The target is the addiction module toxin RelE from Candidatus Paceibacterota, possibly a single domain of it. The site spans its N-terminus, adjoining strands and neighboring helices, and the binder is an antibody Fv.

Target sequence: MYAVKFTRSAKKSFSKIATREQKRIALAIEKLAQDPTIGKSLKGVLKNLWSLRIGAYRVIYQIVKKELVIMVFAVGHRREIYR

Starting design: VH: QVQLVQSGAEVKKPGASVKVSCKASGYTFTSYFMSWVRQAPGQGLEWMGVIYGSGSTEYAQKLQGRVTMTTDTSTSTAYMELRSLRSDDTAVYYCARQSLWRMAVWGQGTTVTVSS VL: DIQMTQSPSSLSASVGDRVTITCRASEDILGFLSWYQQKPGKAPKLLIYAFVTLATGVPSRFSGSGSGTDFTLTISSLQPEDFATYYCQQYLEYATFGQGTKLEIK

Modelled complex:
Amino acid sequence: MYAVKFTRSAKKSFSKIATREQKRIALAIEKLAQDPTIGKSLKGVLKNLWSLRIGAYRVIYQIVKKELVIMVFAVGHRREIYR
Amino acid sequence: QVQLVQSGAEVKKPGASVKVSCKASGYTFTSYFMSWVRQAPGQGLEWMGVIYGSGSTEYAQKLQGRVTMTTDTSTSTAYMELRSLRSDDTAVYYCARQSLWRMAVWGQGTTVTVSS
Amino acid sequence: DIQMTQSPSSLSASVGDRVTITCRASEDILGFLSWYQQKPGKAPKLLIYAFVTLATGVPSRFSGSGSGTDFTLTISSLQPEDFATYYCQQYLEYATFGQGTKLEIK
């Protein structure tokens, strides 16, 4: 199982999400911690990052395999998450 | 059946060290974290730290430098060592199997008494 | 270093009462909160995780709610076995317990 850590930016983006969606995203992150490859590997300028889909929301994360850590960089609506 | 069985009670003098063991059974030991939580007499729960599946650790800031948490995966046993004991370290020490955000399985507790 | 403050520190109630216990974090913990019950001489028991999810085998009279920094544990109809001390715990960064709320009969 991977440990999950949040950047300051990820905490801020997650805090803006409605409570019901926060619950769904938190439970999905538990599954991610067991198998971080259930997300989608990203390309281009976002290579080395991954995306997990939860309905209209996305979790953007990095897999730090040597340390068994998932670093979450952003959480938000798909239309906004990439800036 | 998931179980955590801790070592027996200890009586120590100030300045000594204590090492508490926590033997796990009924699950894949490396698939979960192990946290340590203590409780002084009449007081609340105090989180001490966690050891991850990687063997890396995070400790409560007030204990940094005095605590070492280790595991032996061949025996499915976690250890917590607290050094430079003081009388206010008198407490019941628990191990708890941790998922990402919950401690659902706890050991029975180990009483450590520090007295001069 | 996220601090957790519970309120009240103790309360008295009768069997059948509705009881609420609150927990406040020093910063937004994003719903990464658990509730534990502890009886004297026993290890804590997990009641609720992810601030609303009942742990296996926990009676439905227990419920959690809240958002941001403010969280509530509710017991809808108090039973004799519910007299205990209750702790909240955040697990966003490290793990920090509240100081506890002792629930006593009368």

All structures and outcomes here are computed rather than measured. Numbering runs sequentially along each chain and follows no antibody scheme.

## Trial 1: heavy-chain F33W

Heavy-chain F33W reads as a predicted loss for binding. The CDR-H1 phenylalanine rests against target M1, Y2 and A3, while the tryptophan variant has no reliable pose. The larger ring may fit this stretch poorly. The starting design stays.

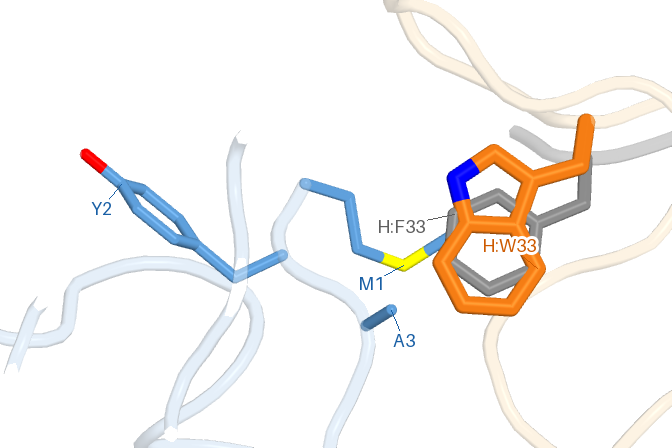
Heavy-chain F33W beside target M1, Y2 and A3, with the old side chain gray, the new one orange and target residues blue. These views use one predicted model apiece and draw its polar contacts as dashes; the text counts only contacts that most of the models share.

## Trial 2: light-chain E93N

Carrying light-chain E93N, the Fv is predicted to bind more weakly than the best design so far. The CDR-L3 glutamate lies against target K11 and forms a salt bridge with it. The variant cannot be placed with confidence, but losing that charge pair is a plausible cause.

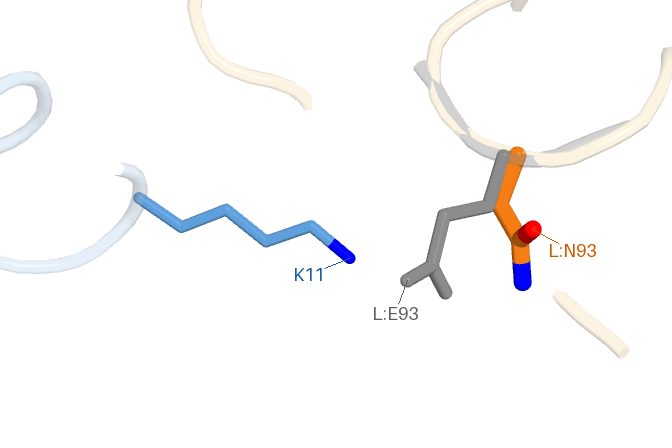
Light-chain E93N beside target K11.

## Trial 3: heavy-chain W101K + light-chain L30Y

Heavy-chain W101K + light-chain L30Y is expected to leave the Fv much less able to bind. In CDR-H3, W101 covers target A26, L27, I29 and E30, and in CDR-L1, L30 meets target K11, F14 and S15. Two hydrophobic contacts change together and no dependable pose results, so neither swap can be singled out.

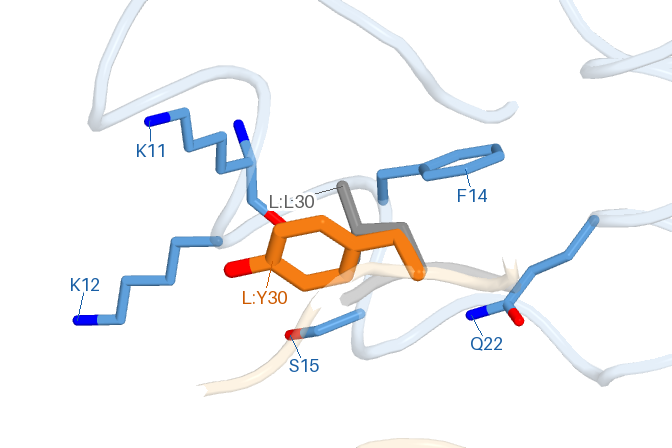
Light-chain L30Y among target K11, K12, F14, S15 and Q22.

## Trial 4: heavy-chain F33Y + R102H

Judged against the best design so far, heavy-chain F33Y + R102H has a far looser predicted hold. One swap adds a hydroxyl to the ring on target M1, Y2 and A3. The other replaces the CDR-H3 arginine that pairs with target E30 by a shorter, mostly neutral histidine. The new contacts are uncertain, and this trial cannot separate the two effects.

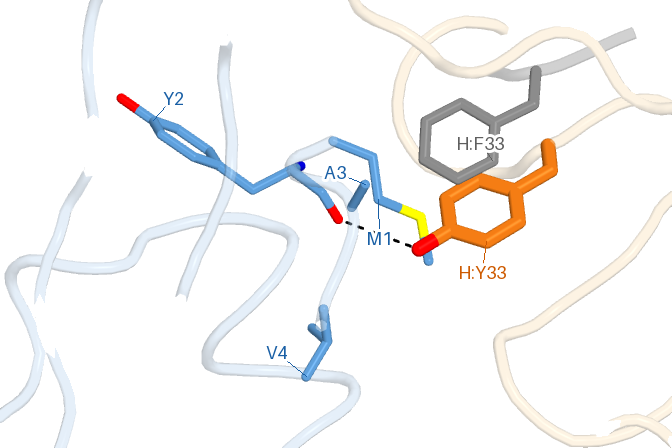
Heavy-chain F33Y beside target M1, Y2, A3 and V4.

## Trial 5: heavy-chain F33Y

With heavy-chain F33Y alone, binding is expected to decrease sharply. The contacts with target M1, Y2 and A3 again give way to an uncertain pose. This swap is thus enough for a large loss, leaving the effect of R102H unknown. Burying a hydroxyl here may be costly, since size alone would not explain why tryptophan does less harm.

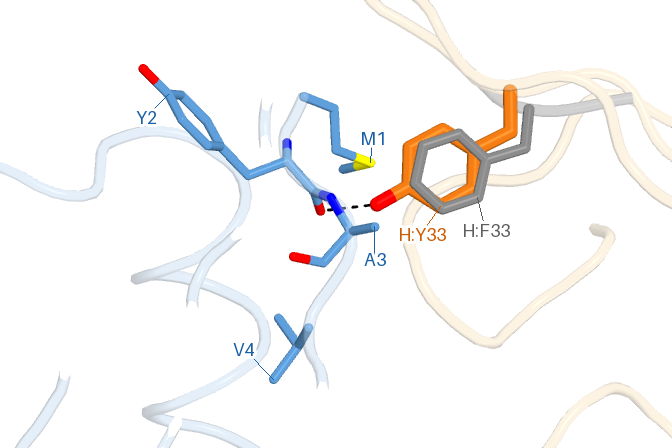
Heavy-chain F33Y with target M1 through V4.

## Trial 6: heavy-chain W101H + light-chain L92E

Predicted affinity after heavy-chain W101H + light-chain L92E is greatly reduced. Histidine offers less surface than tryptophan to target A26, L27, I29 and E30, while glutamate puts a charge where the CDR-L3 leucine meets target F6 and K11. Either could disrupt nonpolar packing, and there is no trustworthy pose to consult.

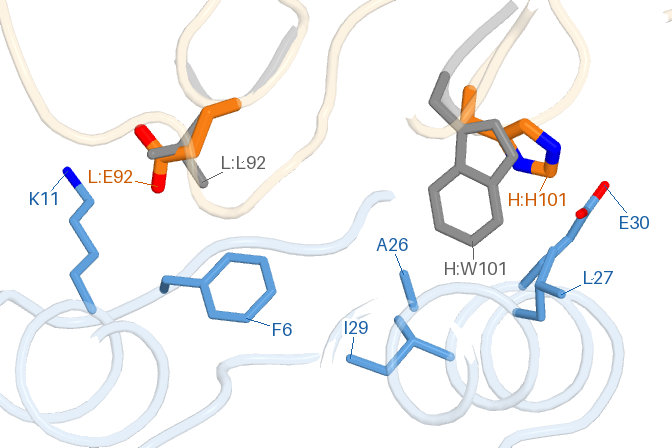
Heavy-chain W101H + light-chain L92E, laid onto the earlier design's pose, with target F6, K11, A26, L27, I29 and E30.

## Trial 7: heavy-chain W101R

Heavy-chain W101R amounts to a large predicted loss for binding. Arginine could in principle pair with target E30, but the model settles on no clear pose. The helical patch around target A26, L27 and I29 probably needs a broad hydrophobic ring, which also fits the lysine and histidine variants. The starting design is still the best design so far.

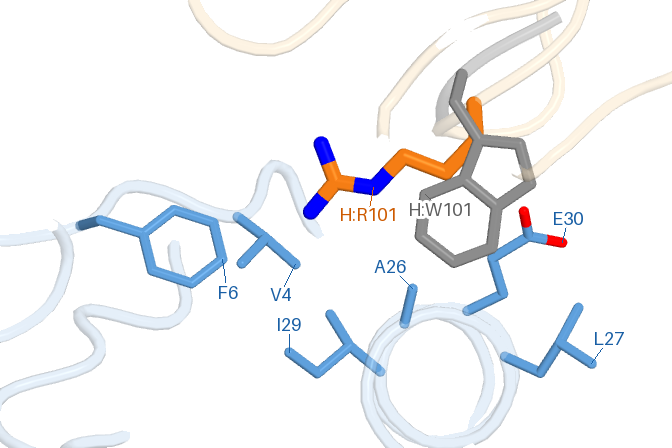
Heavy-chain W101R among target V4, F6, A26, L27, I29 and E30.

## Trial 8: light-chain V52A

Carrying light-chain V52A, the Fv is predicted to be a stronger binder than the best design so far. The CDR-L2 valine leans on target K23, which alanine only grazes. Elsewhere, heavy-chain Y52 gains a hydrogen bond to target K5, and heavy-chain L100 trades target I29 for A33. The smaller side chain may let the Fv settle differently. V52A is carried forward.

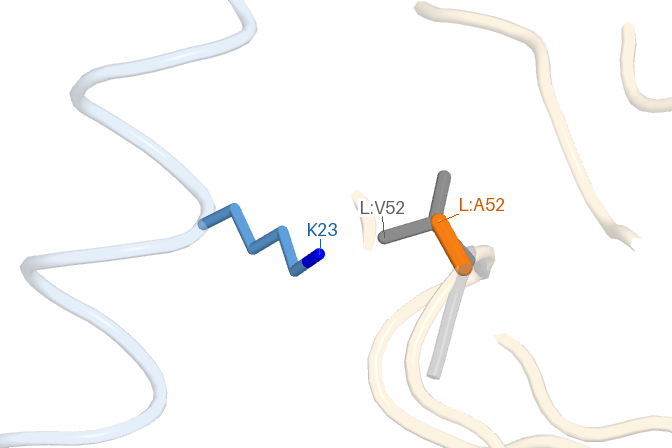
Light-chain V52A beside target K23.

## Trial 9: light-chain F51L

Light-chain F51L is expected to leave the Fv less able to bind. The CDR-L2 phenylalanine spans target T19 and K23, whereas leucine reaches only K23. Hydrophobicity without the ring's reach appears insufficient, and F51 stays.

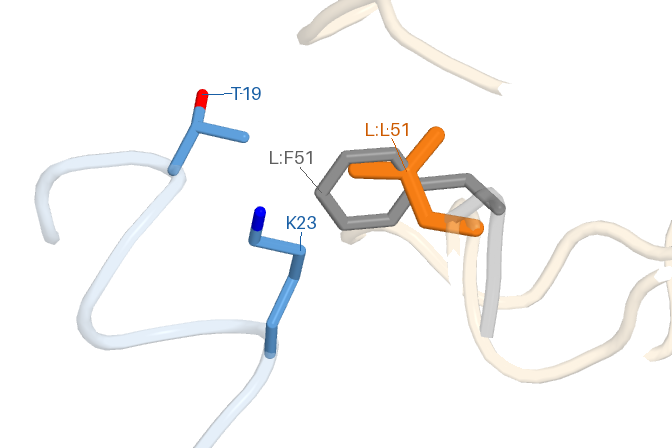
Light-chain F51L beside target T19 and K23.

## Trial 10: heavy-chain G53S + light-chain Y49A

Against the best design so far, heavy-chain G53S + light-chain Y49A has a firmer modelled hold. The CDR-H2 glycine only brushes target L68, while serine hydrogen-bonds to the backbone of target M1. The light-chain framework tyrosine skims target L27 and E30, and alanine makes no lasting contact.

In the heavy chain, T30 gains a backbone-to-backbone hydrogen bond with target M1, the S31 backbone bonds to target Q34, and L100 regains target I29. Light-chain F51 and S67 leave target T19, and light-chain E93 stops packing against target K11. Better anchoring of the target's N-terminus may explain the gain, but neither swap is tested alone. Both are carried forward.

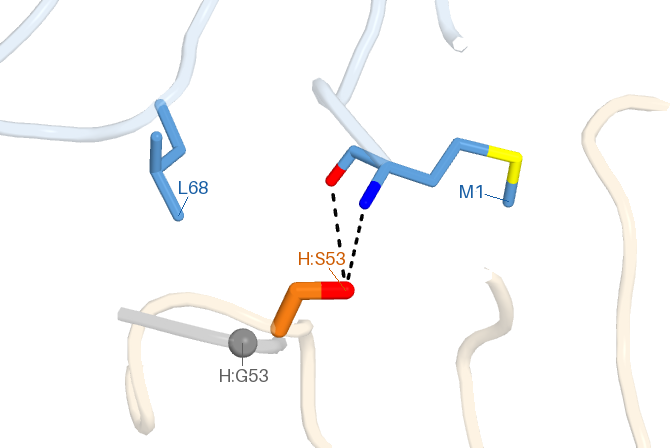
Heavy-chain G53S beside target M1 and L68.

## Trial 11: light-chain F51E

With light-chain F51E, binding is expected to fall far below that of the best design so far. The phenylalanine now sits against target F14, Q22, K23 and A26, and glutamate exchanges all this for a salt bridge with K23. Light-chain E93 regains its packing against target K11, while heavy-chain S31 loses its bond to target Q34. The charge pair apparently cannot repay the lost nonpolar contact.

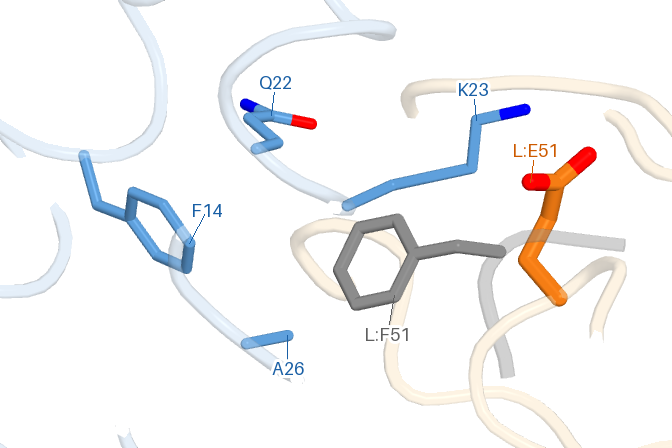
Light-chain F51E among target F14, Q22, K23 and A26.

## Trial 12: heavy-chain S53W

Computed affinity after heavy-chain S53W is reduced. Serine's hydrogen bond to the target M1 backbone disappears, and tryptophan makes only glancing contact with target M1 and L68. Heavy-chain S54 gains packing and a hydrogen bond at target E67, and light-chain L92 picks up target K11, but these seem not to compensate. S53 stays.

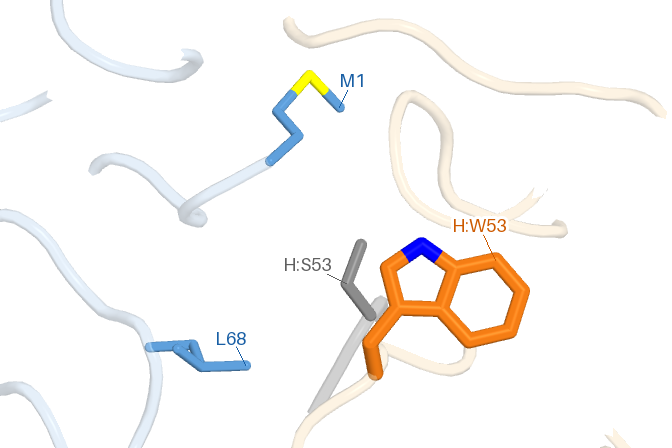
Heavy-chain S53W beside target M1 and L68.

## Trial 13: heavy-chain S99G + light-chain F51A

Heavy-chain S99G + light-chain F51A comes out as a predicted loss for binding. CDR-H3 position 99 hardly reaches target M1 with either residue, while light-chain A51 gives up the ring's contacts with target F14, Q22, K23 and A26. As in trial 11, packing on target K11 is gained and the bond to target Q34 is lost. The missing ring is a plausible cause, though the swaps are not separated.

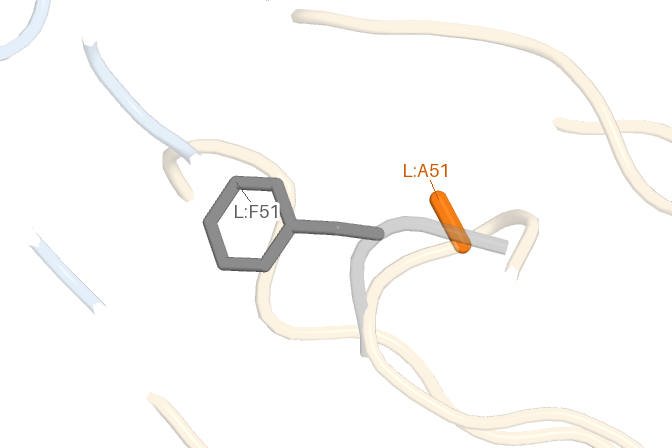
Light-chain F51A, with the old binder laid onto the new pose and no target residue near enough to draw.

## Trial 14: heavy-chain R102Y

Carrying heavy-chain R102Y, the Fv is predicted to bind more strongly than the best design so far. Arginine's salt bridge with target E30 becomes a hydrogen bond from tyrosine. That exchange does not itself explain the gain, although a less flexible, uncharged side chain may cost less to bury. R102Y is carried forward.

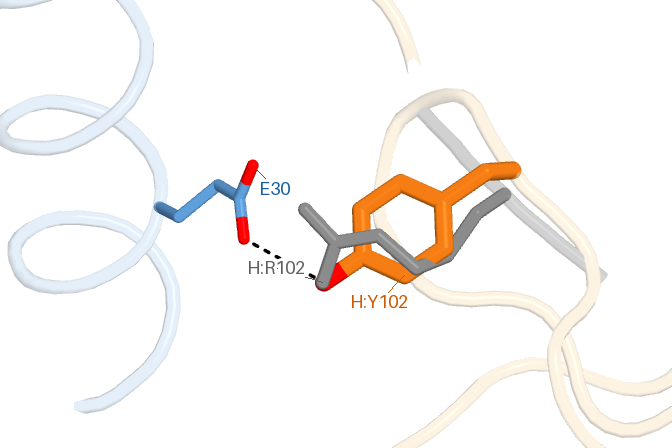
Heavy-chain R102Y beside target E30.

## Trial 15: heavy-chain F33Y + E58S

Heavy-chain F33Y + E58S is expected to leave the Fv far less able to bind. Tyrosine keeps the contacts with target M1, Y2 and A3 and adds hydrogen bonds to the Y2 and A3 backbone. In CDR-H2, serine loses glutamate's salt bridge with target K5 and finds no stable partner. Either swap may contribute, given trial 5, and the extra hydrogen bonds do not rescue the pair.

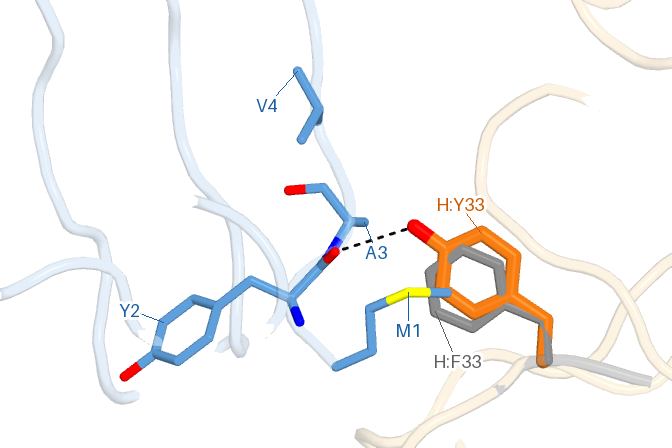
Heavy-chain F33Y near target M1, Y2, A3 and V4.

## Trial 16: light-chain F51E

Compared with the best design so far, which now includes heavy-chain Y102, light-chain F51E has a much looser predicted hold. Packing against target F14, Q22, K23 and A26 again gives way to a salt bridge with K23, and heavy-chain L100 loses target M1. The repeated result supports the inference that this patch prefers an aromatic ring to a charge.

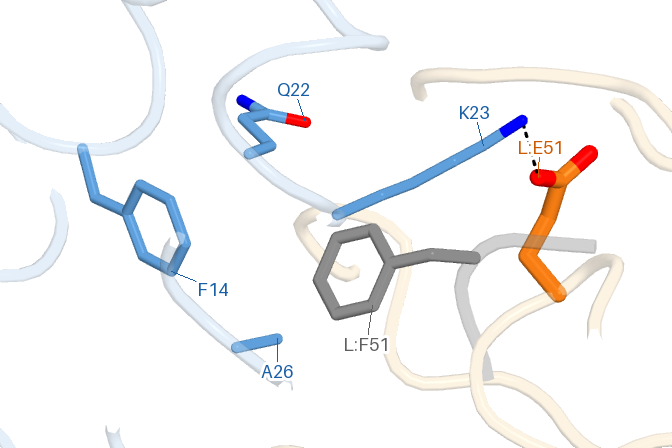
Light-chain F51E near target F14, Q22, K23 and A26.

## Final design

The overall best design carries heavy-chain G53S + R102Y and light-chain Y49A + V52A. It is predicted to bind far better than the start, with a confidently modelled interface.

Final sequence: VH: QVQLVQSGAEVKKPGASVKVSCKASGYTFTSYFMSWVRQAPGQGLEWMGVIYSSGSTEYAQKLQGRVTMTTDTSTSTAYMELRSLRSDDTAVYYCARQSLWYMAVWGQGTTVTVSS VL: DIQMTQSPSSLSASVGDRVTITCRASEDILGFLSWYQQKPGKAPKLLIAAFATLATGVPSRFSGSGSGTDFTLTISSLQPEDFATYYCQQYLEYATFGQGTKLEIK

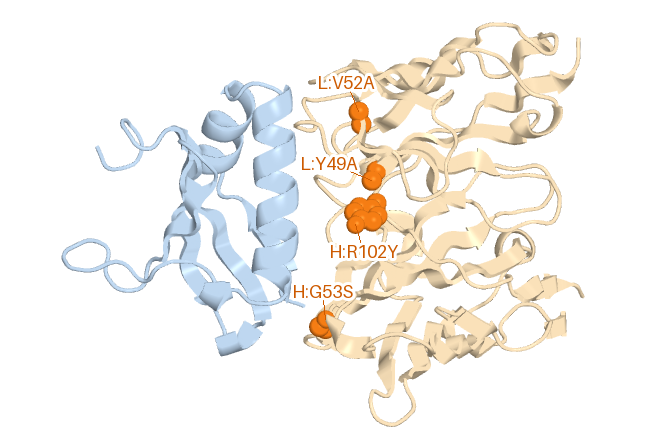
The whole final complex, with the target pale blue, the binder pale orange and side chains that differ from the start as orange spheres.

## What this target wants

The predictions favor aromatic side chains at three positions: heavy-chain F33 on target M1, Y2 and A3, heavy-chain W101 on target A26, I29 and E30, and light-chain F51 on target F14, Q22, K23 and A26. Heavy-chain L100 and light-chain L30, F32 and L92 supply further hydrophobic packing, though none is tested alone.

Around these, the favored design pairs acidic heavy-chain E58 and light-chain E93 with target K5 and K11, respectively. It has a small hydrogen-bonding serine at heavy-chain 53 for the target M1 backbone, and tyrosine at heavy-chain 102 for target E30. Alanine is favored over valine at light-chain 52, while alanine at light-chain 49 is supported only alongside heavy-chain S53.

The predictions argue against tyrosine or tryptophan at heavy-chain 33, a bulky residue at heavy-chain 53, removing the charge at light-chain 93, and smaller or charged replacements for heavy-chain W101 or light-chain F51. A new salt bridge here is a poor predicted trade when it costs broad aromatic packing.